# Shaping a nanobody against a DUF4417 domain-containing protein

The surface that this nanobody (VHH) comes to cover on its target, a DUF4417 domain-containing protein from Actinomycetota, consists largely of loops, together with parts of helices and a little strand. It mixes charged, polar and hydrophobic residues drawn from widely separated stretches of the chain.

Target sequence: MPMLTPVEAHPTALVPFSVAMHERWCDFDCFVHFYEDDFRFERVWNDPHKYLSKLSKFEGVIMPDFSTCIDFPRPLKMWNCYRNKTLGAWWQEQGLAVIPNARHQPGCDWLIEGLPRESVIAICGRALVKDVAERRRFVRDVRATVDMLCPTAIVYYGSDLYGVMDYPRSLGIPVWAYPGCGRGALDGGKRGQR

Starting nanobody sequence: QVQLQESGGGLVQAGGSLRLSCAASGRTLGIRIMGWFRQAPGKEREFVAAINTLKDKTKYVDSVKGRFTISRDNSKNTVYLEMNSLKPEDTAVYYCGALQQTTTISDDPSSYQYWGQGTQVTVSS

Predicted complex (target, then binder):
């Protein structure tokens, strides 16, 4: 897997890529995130140089989130993981602040491969914390991620309810919660199933 | 590859003023932090001031607060250090440093990726 280097960054706010790329968008005091449906940001892979200049106007970017749903074929998950890390590593080489996006599944160690230890990381909990069974799996996967990467802080995209970040907080790791979009179209919505 | 060029150093009387400039060139995309450090003979390089190139966030060492002001000109990829009420203890070589890949100001010189050659500031009593 492509390798990312550790980052020190604290996003002022988060904005989805599809919204950030609107011609009229004028607030660059935020990180661009990719927690939206894959089709809304596929173009960043197909023509990455086209978007580099505009992305560089923002505080930074969160590593892309091409889907690695648990029910996907393994080759598709590995390919999407490769694309996510390739873009993240390339943006770091271009000088951008890039926060690694961490997703973990049992038996998929390549999801964590190439992510830096002792870095700020991003975790998306949106859509995974409302159902009790999904929430328990999410909490388990957060614990594994924290134990493997030892992050210096967590950018958490999702509802900060139900104690899903209790474990990293118990270790003294700052968790900066961005509750996601409650405001309709700006969030875009993501249908990833874990 | 980022190159940093300092200018504006010199000899000045105590109580006087100087303005230092640091111009960045080369692959400046993604530079978010630029700062000033100084080194007196026989001493370690110490933090003076830094600025986030995207927003109006600054940090100063306590000994220069109220006397020194860091500012930026985005169109020229340049930062300035306005030094007022200069004291003999401000005498040092002043170095400009730059960071990419982060939004967090650092006062630790080991964190900085790029350095200029330095400019001498001498304050006579």
């Amino acid at each position: 897997m492509p390798m990312l280097t550790p980052v020190e960054a604290h996003p002022t706010a988060l904005v989805p890529f599809s919204v950030a790329m609107h011609e009229r968008w004028c607030d660059f005091d935020c990180f661009v995130h990719f927690y939206e449906d894959d089709f809304r940001f596929e173009r960043v892979w197909n023509d990455p140089h086209k978007y580099l200049s505009k992305l560089s106007k923002f505080e930074g970017v969160i590593m892309p989130d091409f889907s690695t749903c648990i029910d996907f074929p393994r080759p598709l998950k590995m390919w999407n993981c490769y694309r996510n890390k390739t873009l993240g590593a390339w943006w770091q080489e271009q000088g951008l602040a890039v926060i690694p996006n961490a997703r973990h599944q049992p038996g998929c160690d390549w999801l964590i491969e190439g992510l830096p230890r002792e870095s700020v990381i991003a975790i998306c909990g949106r859509a995974l914390v409302k159902d009790v069974a999904e929430r328990r799996r999410f909490v388990r996967d957060v614990r594994a991620t924290v134990d493997m990467l030892c992050p210096t802080a967590i950018v958490y995209y999702g509802s900060d309810l139900y104690g899903v970040m209790d474990y990293p907080r118990s270790l003294g790791i700052p968790v900066w919660a961005y509750p996601g979009c409650g405001r309709g179209a700006l969030d875009g919505g993501k249908r990833g199933q874990r | 590859q980022v190159q940093l060029q300092e200018s504006g150093g010199g000899l000045v009387q105590a109580g006087g003023s100087l303005r230092l400039s640091c111009a960045a060139s080369g692959r400046t995309l993604g530079i978010r932090i630029m700062g000033w450090f100084r080194q007196a003979p026989g001493k370690e390089r110490e933090f003076v001031a830094a600025i986030n190139t995207l927003k109006d966030k600054t940090k100063y060492v306590d000994s220069v607060k109220g006397r020194f002001t860091i500012s930026r000109d985005n169109s020229k990829n340049t930062v300035y250090l306005e030094m007022n009420s200069l004291k003999p203890e401000d005498t040092a070589v002043y170095y400009c440093g730059a960071l990419q890949q982060t939004t967090t100001i650092s006062d630790d010189p080991s964190s900085y990726q790029y350095w200029g050659q330095g400019t001498q500031v001498t304050v006579s009593s």

Residues are numbered sequentially along each chain, not by an antibody scheme. On the target, the site includes the loop residues Glu8, Ala9, His10, Thr12, Phe58, Glu59, Gly95 and Leu96, the helical residues Leu52, Ser56, Gln92 and Gln94, and the strand residue Phe31.

All structures and binding outcomes here are computed rather than measured. Each mutant is built on the running best and compared with it, beginning with the starting nanobody, which cannot be placed on the target with confidence.

## 1. Thr104→Arg/Gln113→Asp

The binder is modified through Thr104→Arg/Gln113→Asp, and its predicted affinity for the target falls. Both substitutions put a charge on a neutral, polar position in CDR3. Neither the starting design nor the mutant has a reliable binding mode, so contacts cannot explain the loss, and it cannot be assigned to either substitution. Both are dropped.

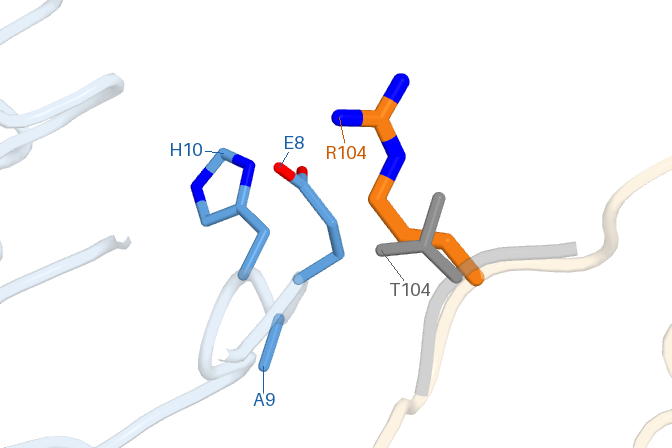
Binder Thr104→Arg is shown with target Glu8, Ala9 and His10, with the old side chain in gray, the new one in orange and the target residues in blue. The close-ups each come from a single predicted structure, whose polar contacts are dashed; the text follows the consensus of the predictions, so the two can differ.

## 2. Leu54→Thr

The Leu54→Thr form of the binder is predicted to grip the target less tightly. A hydrophobic CDR2 side chain becomes shorter and more polar. Lost nonpolar surface may be the cost, but the binder's placement is too uncertain, before and after, to tell. Leu54 stays.

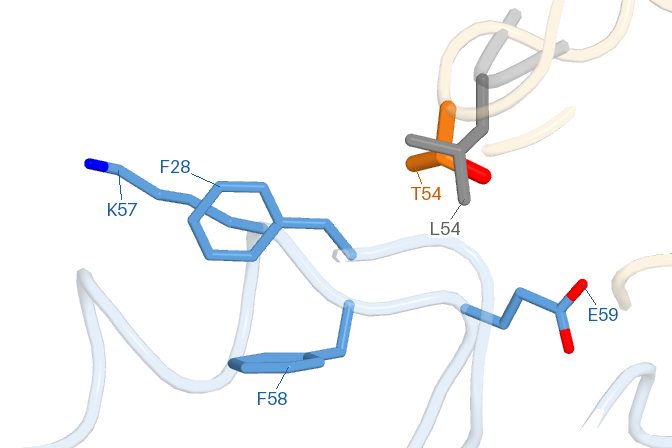
Binder Leu54→Thr is shown with target Phe28, Lys57, Phe58 and Glu59.

## 3. Arg27→Ser/Leu54→Trp

As for Arg27→Ser/Leu54→Trp, the binder ends up with worse predicted binding. CDR1 loses a positive charge while CDR2 gains a bulky aromatic ring. Again there are no dependable contacts to interpret, and the effects of the substitutions cannot be separated. The starting design remains the running best.

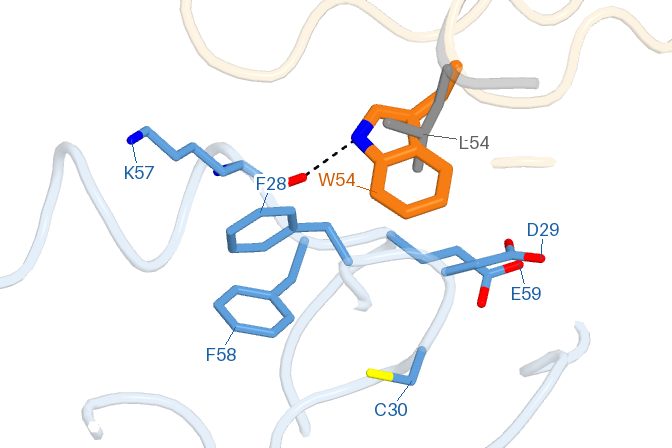
Binder Leu54→Trp is shown with target Phe28, Asp29, Cys30, Lys57, Phe58 and Glu59.

## 4. Ser111→Lys

With Ser111→Lys, the modelled complex seems more tightly bound. The binder now takes up a definite position, in which the new CDR3 lysine forms a salt bridge with target Glu8. Serine is short and neutral, whereas lysine has both the reach and the charge to pair with a glutamate, which plausibly helps anchor CDR3. This mutant becomes the running best.

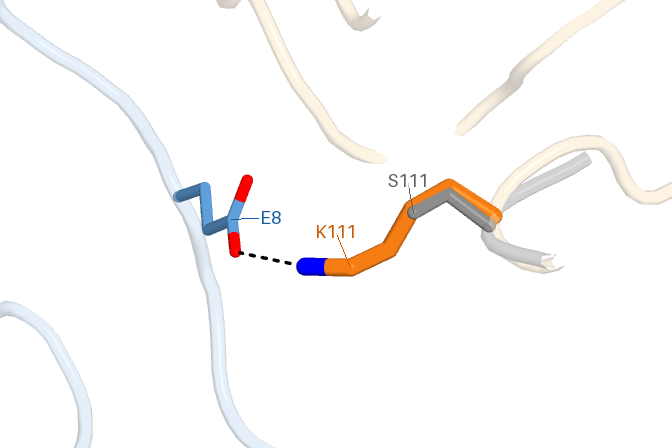
Binder Ser111→Lys is shown with target Glu8.

## 5. Thr53→Phe/Thr102→Val

The binder bearing Thr53→Phe/Thr102→Val is predicted to stick to the target far worse than the running best. Before the change, Thr53 in CDR2 makes no consistent contact, while Thr102 in CDR3 hydrogen-bonds to the backbone of target Glu8. Afterwards the binder has no reliable placement.

Valine resembles threonine in shape but lacks its hydroxyl, so a lost hydrogen bond is a reasonable suspect. This mutant alone cannot distinguish that from an effect of the large ring at position 53. Neither substitution is kept.

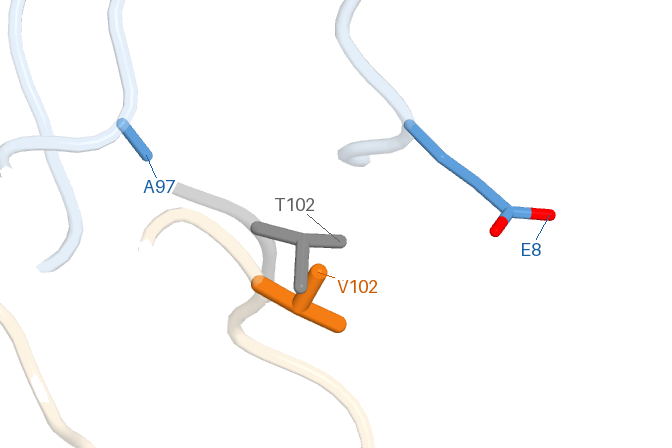
Binder Thr102→Val is shown with target Glu8 and Ala97.

## 6. Gln100→Lys

The binder is modified through Gln100→Lys, and its computed affinity falls sharply. Gln100, in CDR3, rests against target Gly95, and with lysine in its place the binding mode becomes uncertain. Glycine offers only backbone to lie against, so a neutral amide may suit this spot better than a charged group that needs water or an acidic partner. Gln100 is retained.

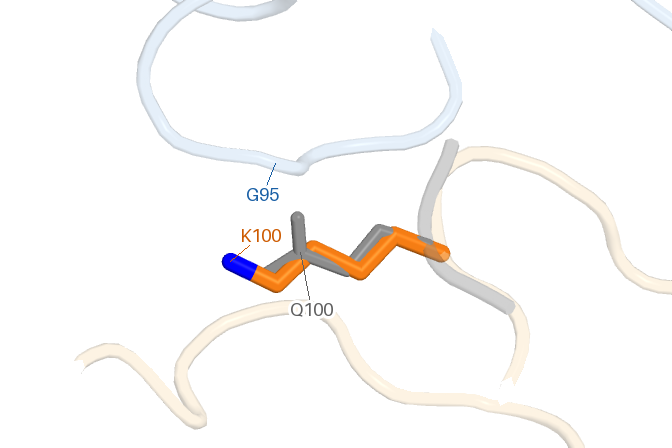
Binder Gln100→Lys is shown with target Gly95.

## 7. Gln100→Lys/Thr102→Val

The Gln100→Lys/Thr102→Val form is expected to grip the target far less tightly. It replaces both the CDR3 glutamine that lies against target Gly95 and the threonine that bonds to the backbone of target Glu8, and no convincing complex emerges. Gln100→Lys causes a large loss by itself, so this result shows only that the valine does not rescue it. The running best is unchanged.

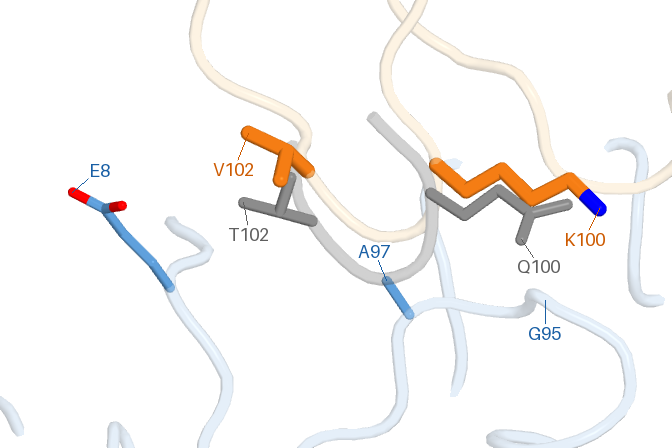
Binder Gln100→Lys/Thr102→Val is shown with target Glu8, Gly95 and Ala97.

## 8. Arg32→Ser/Thr103→Phe

As for Arg32→Ser/Thr103→Phe, the binder ends up binding far worse in the prediction. Arg32, in CDR1, hydrogen-bonds to the backbone of target Ser56, Phe58 and Glu59. Thr103, in CDR3, pairs its main chain with that of target Glu8, bonds to the backbone of target His10, and nestles against target Ala9, Phe31 and Glu59.

The mutant cannot be positioned with confidence. Serine is probably too short to stand in for arginine, and phenylalanine may crowd a space that fits threonine. Either or both could be responsible, and both are discarded.

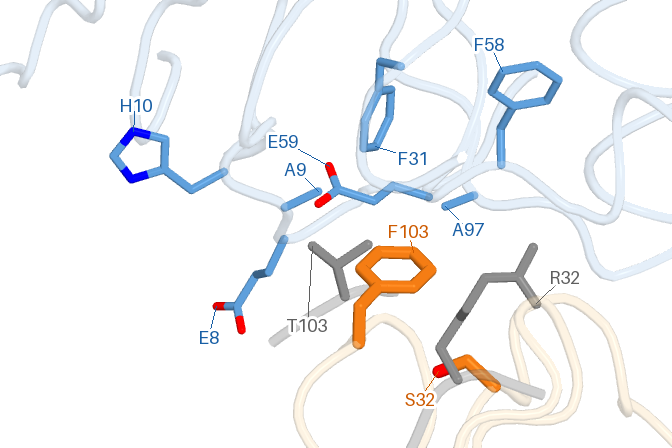
Binder Arg32→Ser/Thr103→Phe is shown with target Glu8, Ala9, His10, Phe31, Phe58 and Glu59.

## 9. Asn52→Asp

With Asn52→Asp, the modelled complex seems much more loosely bound. Asn52, in CDR2, has no persistent contact with the target, yet the mutant loses its well-defined binding mode, so direct contacts do not explain the result. The new negative charge might be unwelcome near a site with several acidic residues, or it might alter the shape of CDR2. Asn52 stays.

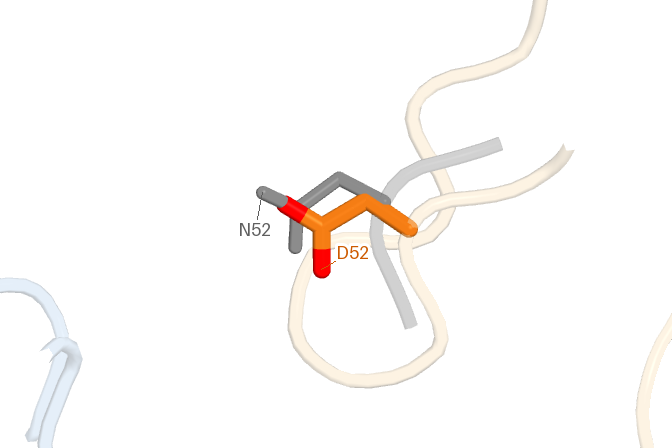
Binder Asn52→Asp is shown, with no target residue near enough to be drawn.

## 10. Gln100→Tyr/Thr104→Lys

The binder bearing Gln100→Tyr/Thr104→Lys is predicted to stick far worse than the running best. In the unmodified CDR3, Gln100 lies against target Gly95 and Thr104 only grazes target Glu8 and Ala9. The mutant's placement is too uncertain to give new contacts. Tyrosine may be too bulky for the close approach to the glycine, but the lysine could also contribute. Neither is carried forward.

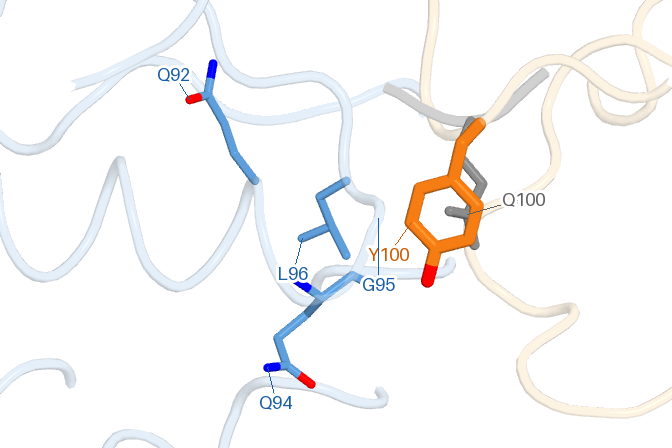
Binder Gln100→Tyr is shown with target Gln92, Gln94, Gly95 and Leu96, with the mutant laid onto the earlier design's pose.

## 11. Thr102→Val

The binder is modified through Thr102→Val alone, and its predicted affinity falls steeply. Threonine at this CDR3 position hydrogen-bonds to the backbone of target Glu8, whereas the valine mutant finds no dependable position on the target. Because a methyl replaces a hydroxyl with little change in size, the hydrogen bond is probably what matters. This substitution is enough to produce a large loss without its partners from mutants 5 and 7. Thr102 is retained.

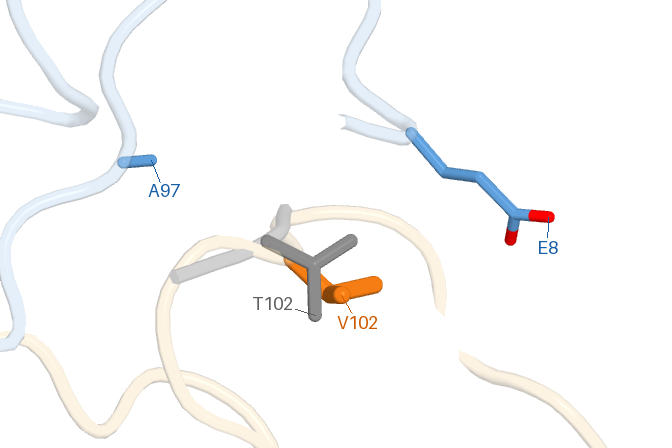
Binder Thr102→Val is shown with target Glu8 and Ala97.

## 12. Leu29→Arg/Leu99→Ala

The Leu29→Arg/Leu99→Ala form is predicted to grip the target more tightly. In CDR1, Leu29 sits against target Leu52, Ser56 and Leu96. Arg29 keeps those contacts and also reaches target Gln94, lying against it and forming a hydrogen bond. Its aliphatic stem apparently does the work of leucine while its tip adds a polar interaction.

Position 99, in CDR3, makes no lasting target contact as either leucine or alanine. The contacts therefore point to the arginine, but an indirect benefit from the alanine cannot be excluded. Both substitutions join Ser111→Lys in the running best.

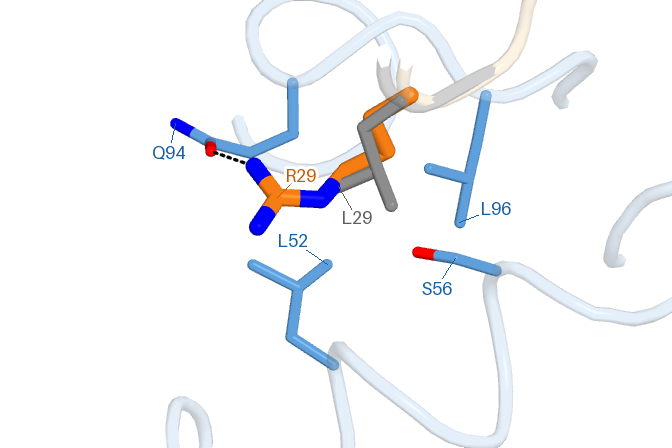
Binder Leu29→Arg is shown with target Leu52, Ser56, Gln94 and Leu96.

## 13. Thr104→Ile

As for Thr104→Ile, the binder ends up with better computed binding. In the current running best, Thr104 of CDR3 touches target Glu8 and hydrogen-bonds to its backbone. Isoleucine gives up that bond but fits against both Glu8 and Ala9 of the target.

Added nonpolar contact seems to outweigh the hydroxyl here, in contrast to position 102. The losses with arginine and lysine at position 104 are compatible with this reading, although each came with another substitution. Ile104 enters the running best.

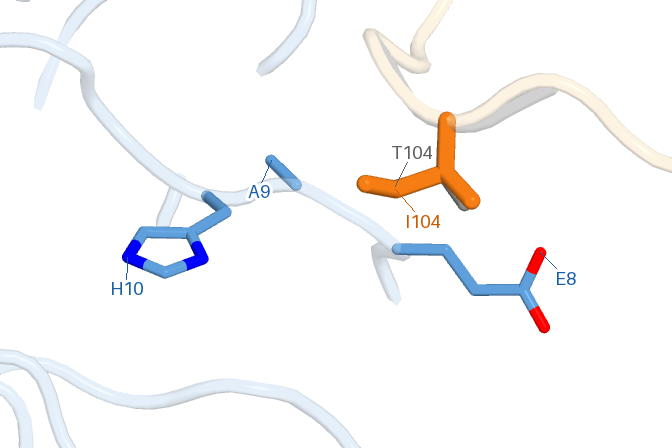
Binder Thr104→Ile is shown with target Glu8, Ala9 and His10.

## 14. Gln101→Asn

With Gln101→Asn, the modelled complex seems more loosely bound. Both residues at this CDR3 position lie against target Gly95 and share a main-chain hydrogen bond with it. Glutamine also bonds to the backbone of target Gln92, whereas asparagine, shorter by a methylene, bonds to the backbone of target Leu96 instead. The longer reach to the helix appears to be worth more than its replacement. Gln101 stays.

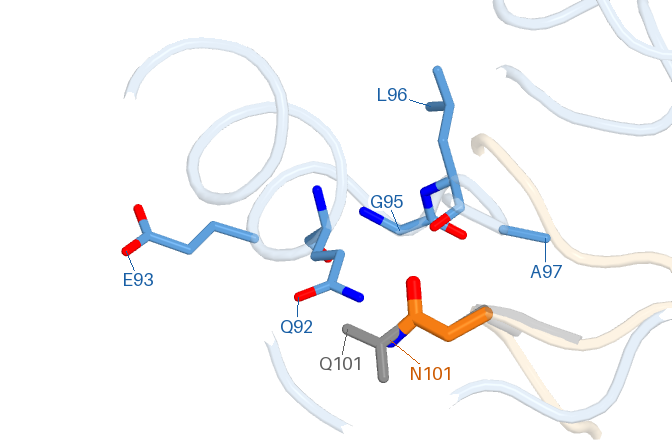
Binder Gln101→Asn is shown with target Gln92, Glu93, Gly95, Leu96 and Ala97.

## 15. Thr103→His

The binder bearing Thr103→His is expected to stick to the target worse than the running best. Histidine preserves this CDR3 position's contacts with target Ala9, Phe31 and Glu59 and its bond to the backbone of target His10, and it now leans on His10 as well. However, the main-chain hydrogen bond with target Glu8 disappears, and binder Arg29 no longer lies against target Gln94. The larger ring may shift the binder enough to disturb contacts beyond its own position. Thr103 is retained.

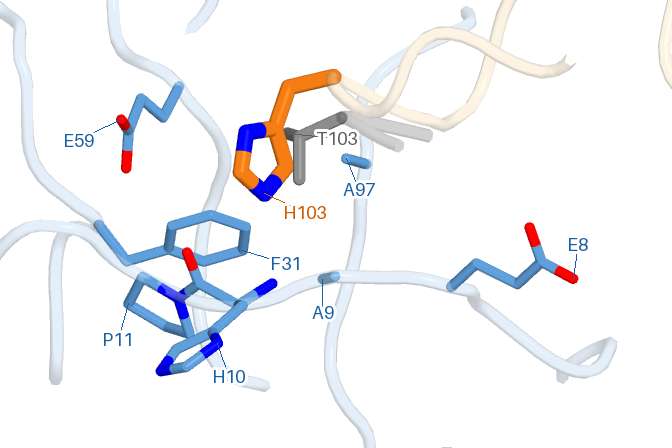
Binder Thr103→His is shown with target Glu8, Ala9, His10, Phe31 and Glu59.

## The best design and what the target favors

The overall best is mutant 13, which carries Leu29→Arg/Leu99→Ala/Thr104→Ile/Ser111→Lys. It is predicted to bind far better than the starting nanobody, though its interface is modelled with only moderate confidence.

Final nanobody sequence: QVQLQESGGGLVQAGGSLRLSCAASGRTRGIRIMGWFRQAPGKEREFVAAINTLKDKTKYVDSVKGRFTISRDNSKNTVYLEMNSLKPEDTAVYYCGAAQQTTIISDDPSKYQYWGQGTQVTVSS

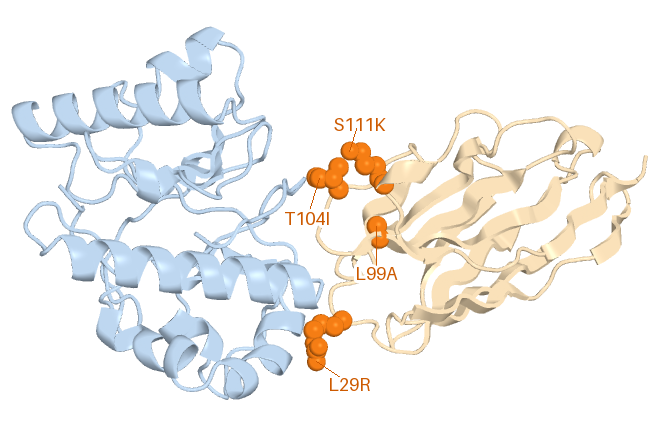
The whole final complex is shown with the target in pale blue, the binder in pale orange and the side chains that differ from the start as orange spheres.

The predictions favor a binder that hydrogen-bonds to the target's exposed backbone, chiefly through CDR3 positions 100 to 103. They favor a neutral glutamine at 100 against target Gly95, a glutamine at 101 long enough to reach target Gln92, a hydroxyl at 102 for target Glu8, and a compact threonine at 103 beside target Ala9 and Phe31.

Around this core, they favor a hydrophobic isoleucine at binder position 104 and a positive lysine at 111 to pair with target Glu8. Arginine at 29, tested only together with alanine at 99, covers target Leu52 and Leu96 while bonding to Gln94. The final model also has binder Arg32 bonding to the backbone of target Ser56 and Phe58, binder Leu54 against target Glu59, and binder Lys55, which is never varied, forming a salt bridge with that glutamate and a hydrogen bond with target Thr12.

The predictions argue against removing the hydroxyl at binder position 102, shortening the side chain at 101, putting a ring at 103, or introducing lysine at 100, aspartate at 52 or threonine at 54. They favor leaving the polar core of CDR3 intact and adding charge pairing and close contact around it.